Editing a minibinder against a PRD domain-containing protein

The target is a PRD domain-containing protein from Faecalibaculum rodentium.

Target sequence: MLLWLKYTKYYIFNSATDRRKYMDRFQILLESGVIGQGTWEKTETVRTMLEQQLAPGDTLEMLLIHYAMALERQRRQEEIPALEAAVISEVMQDPRYQAASQLLSRIETETQCSFPVPEQQYLLVHLVNLMPA

Starting binder sequence: NAEEFKEKIETLYEELSEILANSFASATTLSQKASVKSLAKDLVEVLRQLREKLAELKGLGEGDEIPDYEIIVNDDPEDPELIIRKTKRKR

Backbone model:
């Protein structure tokens, strides 16, 4: 029992510590002015949605950074180039494509945003690569 | 307080730089390479803004603080590549 209790507390502590680490990163981005308050709030909404299905980790952080920067680009009316056709074709053939596309639609709905096609394409690539095969 | 914030920025800068470098090591498919290229462009901009904020907080003029490395994204769509290049110090 003593070892099992230590093991259980260890897992709870590490999980909370990992989440605090990633939340602290985005707080620093906000306080340094890299992202605005609205972007921070929407990004944390997406984090909460995705953590229902995915563990915290650097791959999830990469998606969240991309999402936040896509919002900042949209606010500044900055455009990015469209994804290459070969990449789009590979993504559309991936078994995870439909689930990733549905998740992208949920993200846009929950955060009340509508990304231009190039941003949607890159978000979709990130989502496909984030999801388990 | 201000000193603690500077340390947090420095730590984040190092962490994001490391994430970017490790991500290139892992990408093998076209979609994975596109994902890493997309992330590299975002992180380069984030790191640029963090570097500017850090210089502001340290009271350094523009161009006085130059990191030992810079991050350069190769824009070749068939062979995206992150290049971490040592920079020449200004002084």
């Amino acid at each position: 029992m003593l070892l099992w209790l230590k093991y259980t507390k260890y897992y709870i502590f590490n999980s909370a510590t990992d989440r605090r680490k990633y939340m602290d990163r985005f707080q620093i981005l906000l306080e340094s002015g890299v992202i605005g308050q609205g972007t921070w709030e929407k990004t944390e909404t997406v984090r909460t949605m995705l953590e229902q299905q995915l563990a915290p980790g650097d791959t999830l952080e990469m998606l969240l950074i991309h999402y936040a920067m896509a919002l900042e680009r949209q606010r500044r009316q900055e455009e990015i180039p469209a994804l290459e056709a070969a990449v789009i074709s590979e993504v559309m053939q991936d078994p995870r494509y439909q689930a990733a596309s549905q998740l992208l639609s949920r993200i846009e709905t929950e955060t009340q945003c509508s990304f231009p096609v190039p941003e949607q394409q890159y978000l979709l690539v990130h989502l496909v690569n984030l999801m388990p095969a | 307080n201000a000193e603690e914030f500077k340390e947090k920025i420095e730590t984040l800068y190092e962490e994001l730089s490391e994430i970017l470098a490790n991500s290139f090591a892992s990408a093998t498919t076209l979609s994975q390479k596109a994902s890493v290229k997309s992330l590299a462009k975002d992180l380069v901009e984030v790191l640029r803004q963090l570097r500017e904020k850090l210089a502001e907080l340290k009271g350094l003029g523009e161009g006085d603080e130059i990191p030992d490395y810079e991050i350069i994204v190769n824009d070749d769509p068939e062979d995206p590549e992150l290049i971490i290049r040592k920079t020449k110090r200004k002084r």

Every structure here, and every gain, loss or tie, is computed rather than measured.

The first design combines A34P and L50E, and the result is a large loss of predicted binding relative to the start. The binder's A34 rests against target V87, which proline only grazes. Glutamate at position 50 reaches target S32 but puts a charge beside the nonpolar V34, the leucine's former partner. Proline's tendency to disrupt helices and the poorly placed charge could each contribute. The start remains the running best.

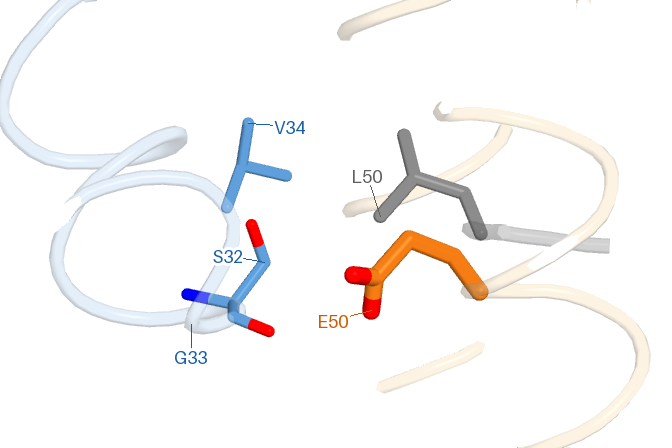
L50E beside target S32, G33 and V34, with the old side chain gray, the new one orange and target residues blue. Dashes in these pictures mark polar contacts in a single prediction; the text follows the consensus of the predictions, so the two can differ.

The S31N and V46H edits sharply reduce predicted affinity, and neither is kept. Asparagine at binder position 31 preserves the hydrogen bonds to target E90 and N129, while histidine at 46 trades target M69 for L29. The binder shifts, and its S38 loses a hydrogen bond to target H66. The larger side chains may fit only at the expense of the overall seating.

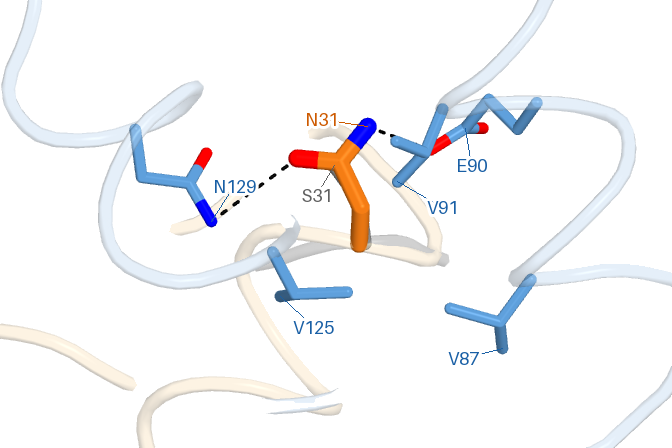
S31N with target V87, E90, V91, V125 and N129.

With E15A and E45I, modelled binding holds. Alanine gives up the salt bridge between binder E15 and target R25, and isoleucine at 45 lies against target M69 as the glutamate does. The salt bridge seems dispensable in this setting, perhaps because water competes for both charges. The running best is unchanged.

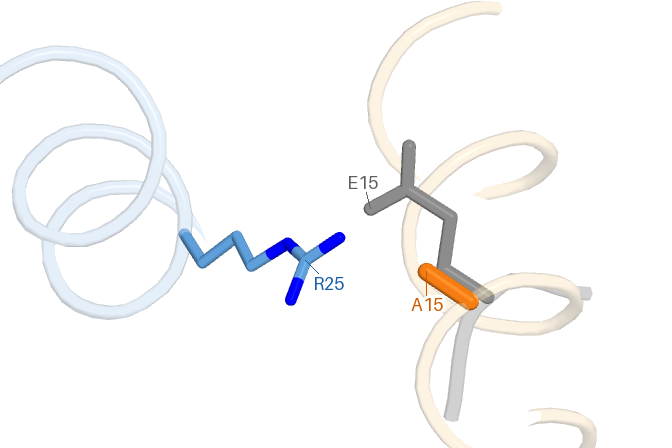
E15A beside target R25.

The variant with L16Y and T87V is predicted to bind more tightly than the running best. On the binder's first helix, L16 only brushes target I65, whereas tyrosine lies against R25, D58, M62 and I65. The binder resettles, bringing its L39 onto target H126 and its L12 away from target I28 and L29. Binder position 87 makes no lasting contact before or after, so the broad aromatic ring is the likelier cause. Both edits are carried forward.

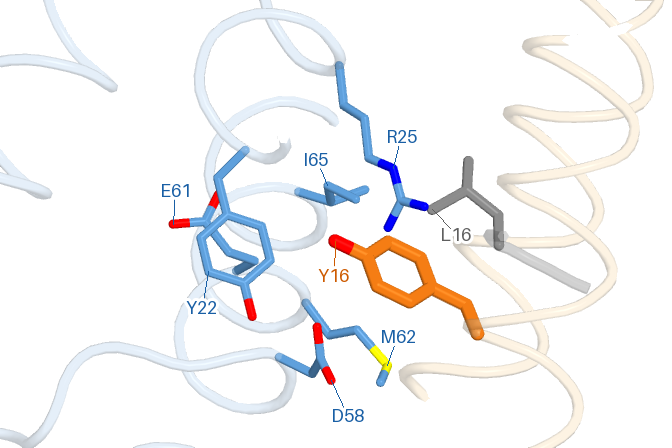
L16Y among target Y22, R25, D58, M62 and I65.

For L39Q with A55G, the predicted result is parity with the running best. Glutamine at binder position 39 touches target M62 and H126, just as leucine does, and position 55 has no stable contact with the target. A polar side chain of similar size appears acceptable at 39, but neither edit is adopted.

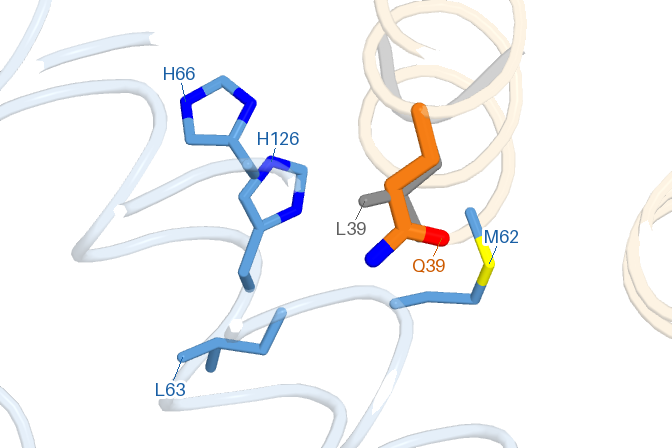
L39Q with target M62, L63, H66 and H126.

The S38L and V46M edits are neutral with respect to computed affinity and are set aside. Leucine at 38 exchanges the serine's hydrogen bond to target H126 for nonpolar contact with L83 and V125, while staying against Y122. Methionine at 46 meets target L29 instead of M69. The new packing may roughly repay what is lost.

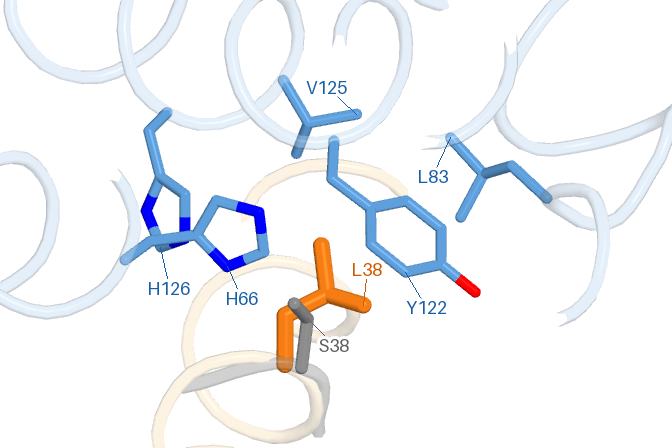
S38L among target L83, Y122, V125 and H126.

Predicted binding with T11S and L30I stays level. Serine at binder position 11 adds a hydrogen bond to target R25. Isoleucine at 30 keeps contact with target A86 and E90 and adds V87, but the backbone hydrogen bond to E90 disappears. These small exchanges may cancel, and the running best stands.

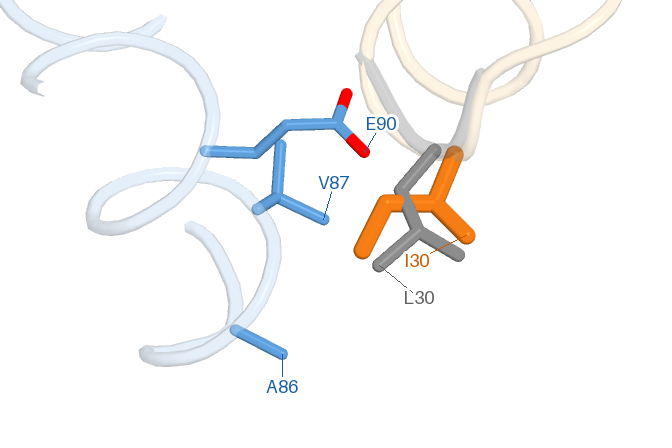
L30I against target A86, V87 and E90.

The design carrying Y16L and K53R is expected to bind less tightly than the running best. Leucine at 16 retains target I65 but lets go of R25, D58 and M62, and the binder shifts. Arginine at 53 adds hydrogen bonds to the target backbone at S32 and G33, which apparently cannot make up for the missing ring. Both edits are dropped.

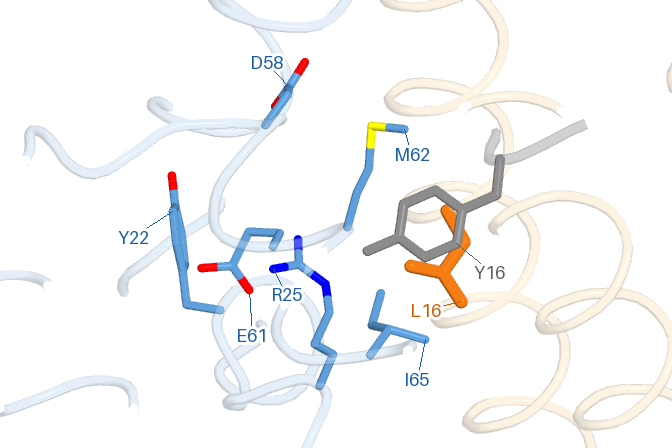
Y16L with target R25, D58, M62 and I65.

Pairing Y16L with A25S gives a loss in predicted binding as well. The leucine scarcely reaches target I65, and binder position 25 makes no lasting contact as either alanine or serine. Removing the tyrosine has now been unfavorable with different companion edits, and with the binder's V87 still present, which points to Y16 as the source of the earlier gain. The running best keeps its tyrosine.

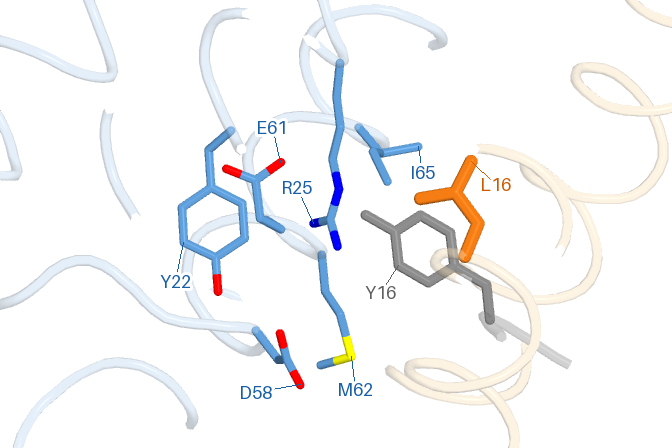
Y16L beside target Y22, R25, D58, E61, M62 and I65.

The L12I and I19T edits enhance predicted affinity, and both enter the running best. The binder's I19 offers target D58 only a hydrocarbon surface, whereas threonine forms a hydrogen bond to it and also touches target M62. Isoleucine at 12 settles against target R25, which the leucine hardly reaches. Either edit could account for the gain, which comes even though binder E15 now sits near the like charge of target D58.

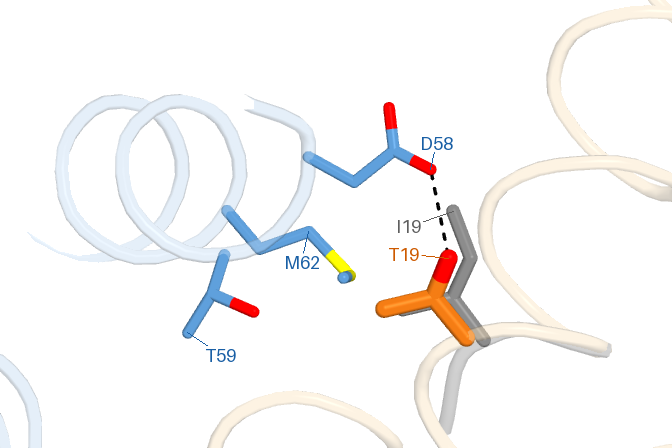
I19T with target D58, T59 and M62.

Modelled binding improves with F5L and E45Q. The binder's F5 rests on target I28, while leucine only skims I28 and S32. Position 45 is at the edge of contact with target M69 before and after losing its negative charge. The contacts do not explain this improvement. Both edits are carried forward.

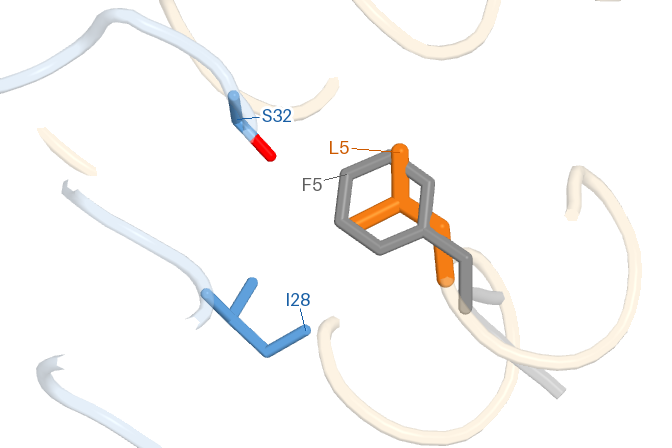
F5L near target I28 and S32.

The variant with E15F and L20K is predicted to bind far more weakly than the running best. Phenylalanine at 15 lies against target Y22, R25 and D58 but forfeits salt bridges to K21 and R25, and the binder's Y16 loses touch with target Y22 and D58. Lysine at 20 keeps the leucine's contact with target M62, bringing a charge to a nonpolar partner. Since alanine at 15 is tolerated in an earlier design, crowding of Y16 or the new charge seems a likelier cause than the lost salt bridges alone. Neither edit is kept.

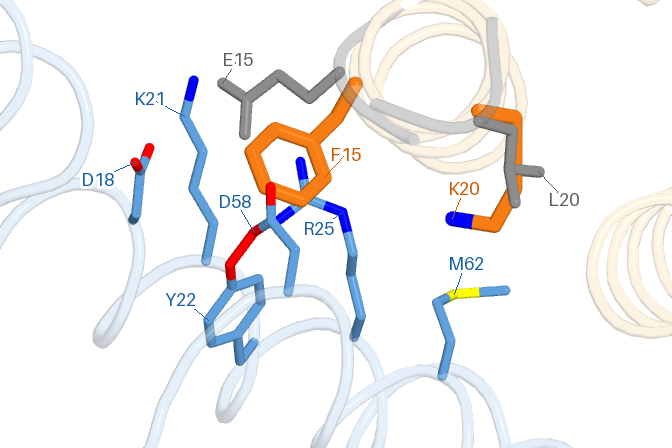
E15F and L20K with target K21, Y22, R25, D58 and M62.

For S31Q with L50I, the computed result is a loss of binding, and the running best stays. Glutamine at 31 reaches target V91 and D94, but of the serine's hydrogen bonds to E90 and N129 it keeps only the backbone bond to E90. Isoleucine at 50 loses the leucine's snug contact with target L29 and V34. Both edits conserve chemical character, which suggests that length or branching matters at one or both sites.

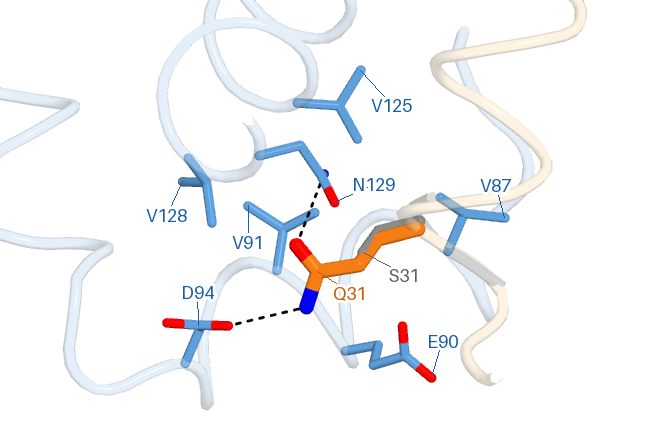
S31Q among target E90, V91, D94 and N129.

The I12L and S35M edits greatly reduce predicted affinity and are discarded. Leucine at 12 still touches target R25. Methionine at 35 replaces the serine's hydrogen bond to target H126 with bulkier contact against H126 and N129, and the binder's T19 loses its hydrogen bond to target D58. The long side chain may disturb a close fit, although reverting position 12 could share the blame.

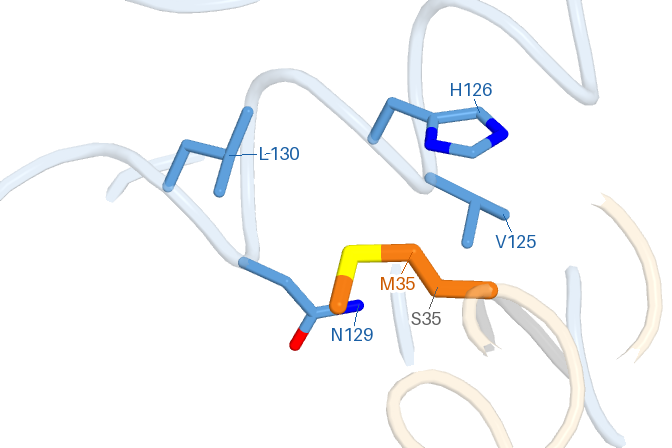
S35M with target V125, H126, N129 and L130.

With L39F and L50K, modelled binding worsens severely. Phenylalanine at 39 stays on target M62 but exchanges H126 for I65. Lysine at 50 leaves target L29 and only grazes V34. This echoes the other losses in which the binder's L50 is replaced, and suggests that this nonpolar patch suits leucine, though the bulk of the ring may also count. The running best is retained.

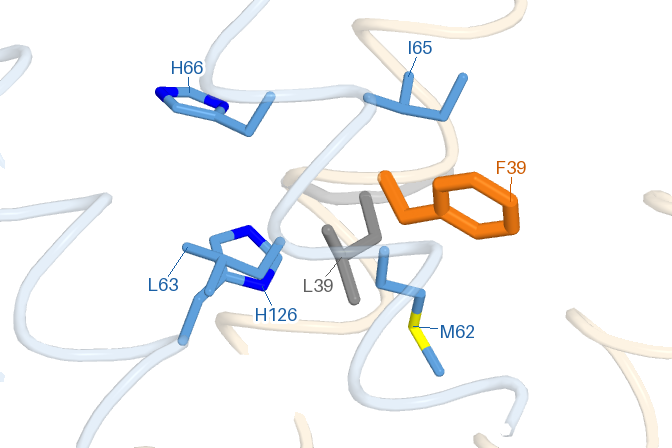
L39F among target M62, I65, H66 and H126.

The design with L5Y and Y16W is expected to bind less well than the running best and is not adopted. Tyrosine at 5 gains firmer contact with target S32. Tryptophan at 16 still covers target R25, M62 and I65, but lacks the tyrosine's contacts with Y22 and D58 and its hydrogen bond to R25. Aromatic bulk alone seems insufficient here, although the edit at position 5 cannot be cleared.

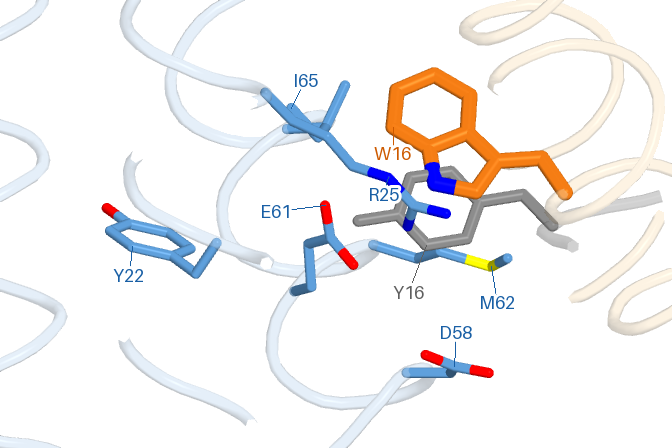
Y16W with target Y22, R25, D58, M62 and I65.

Combining T19I and L39Q gives predicted binding on a par with the running best, which stays in place. Isoleucine at 19 touches target D58 without a hydrogen bond, and glutamine at 39 again preserves contact with target M62 and H126. The threonine's hydrogen bond thus appears dispensable, hinting that L12I matters more in the earlier joint gain.

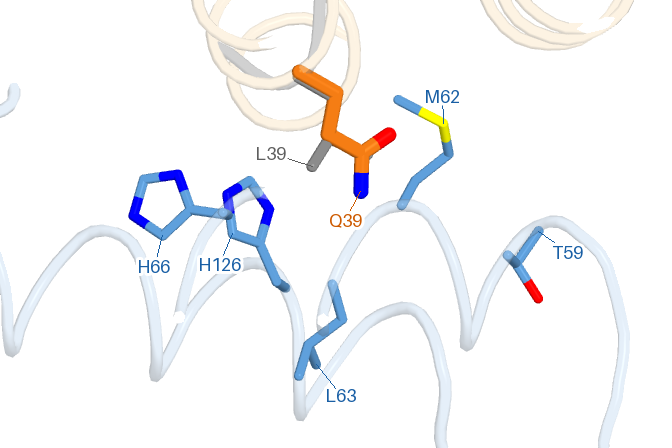
L39Q beside target T59, M62, L63, H66 and H126.

The best design overall carries F5L, L12I, L16Y, I19T, E45Q and T87V. It is predicted to bind far better than the start, with a confidently modelled interface.

Final binder sequence: NAEELKEKIETIYEEYSETLANSFASATTLSQKASVKSLAKDLVQVLRQLREKLAELKGLGEGDEIPDYEIIVNDDPEDPELIIRKVKRKR

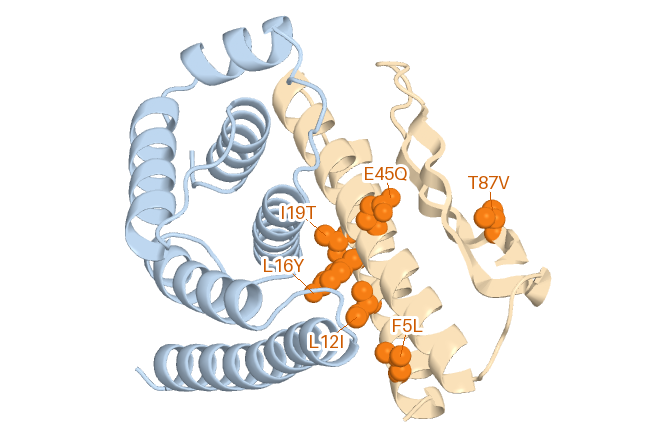
The final complex, with the target pale blue, the binder pale orange and side chains that differ from the start as orange spheres.

The predictions favor a binder that lays two helices against this target. On the first, the best-supported choice is tyrosine at 16, which spans target Y22, R25, D58, M62 and I65; designs with leucine or tryptophan there fare worse. Around it, the favored design sets I12 against target R25, and T19 and L20 against target M62, though isoleucine also serves at 19.

On the second helix, the predictions favor small hydrogen-bonding side chains at 31, for target E90 and N129, and at 35, for target H126. They also favor alanine at 34 against target V87 and leucine at 50 against target L29 and V34. The binder's D42 pairs with target H66 and R73, but its importance is untested. Binder positions 30, 38 and 45 allow some variety, and 39 accepts leucine or glutamine.

The edits to avoid, on these predictions, are proline at 34, longer side chains at 31 or 35, a charge at 20 or 50, isoleucine at 50, and rings at 15, 39 or 46. Each of these cautions is inferred from paired edits, so it is firmest where different designs agree, as they do for the binder's S31 and L50.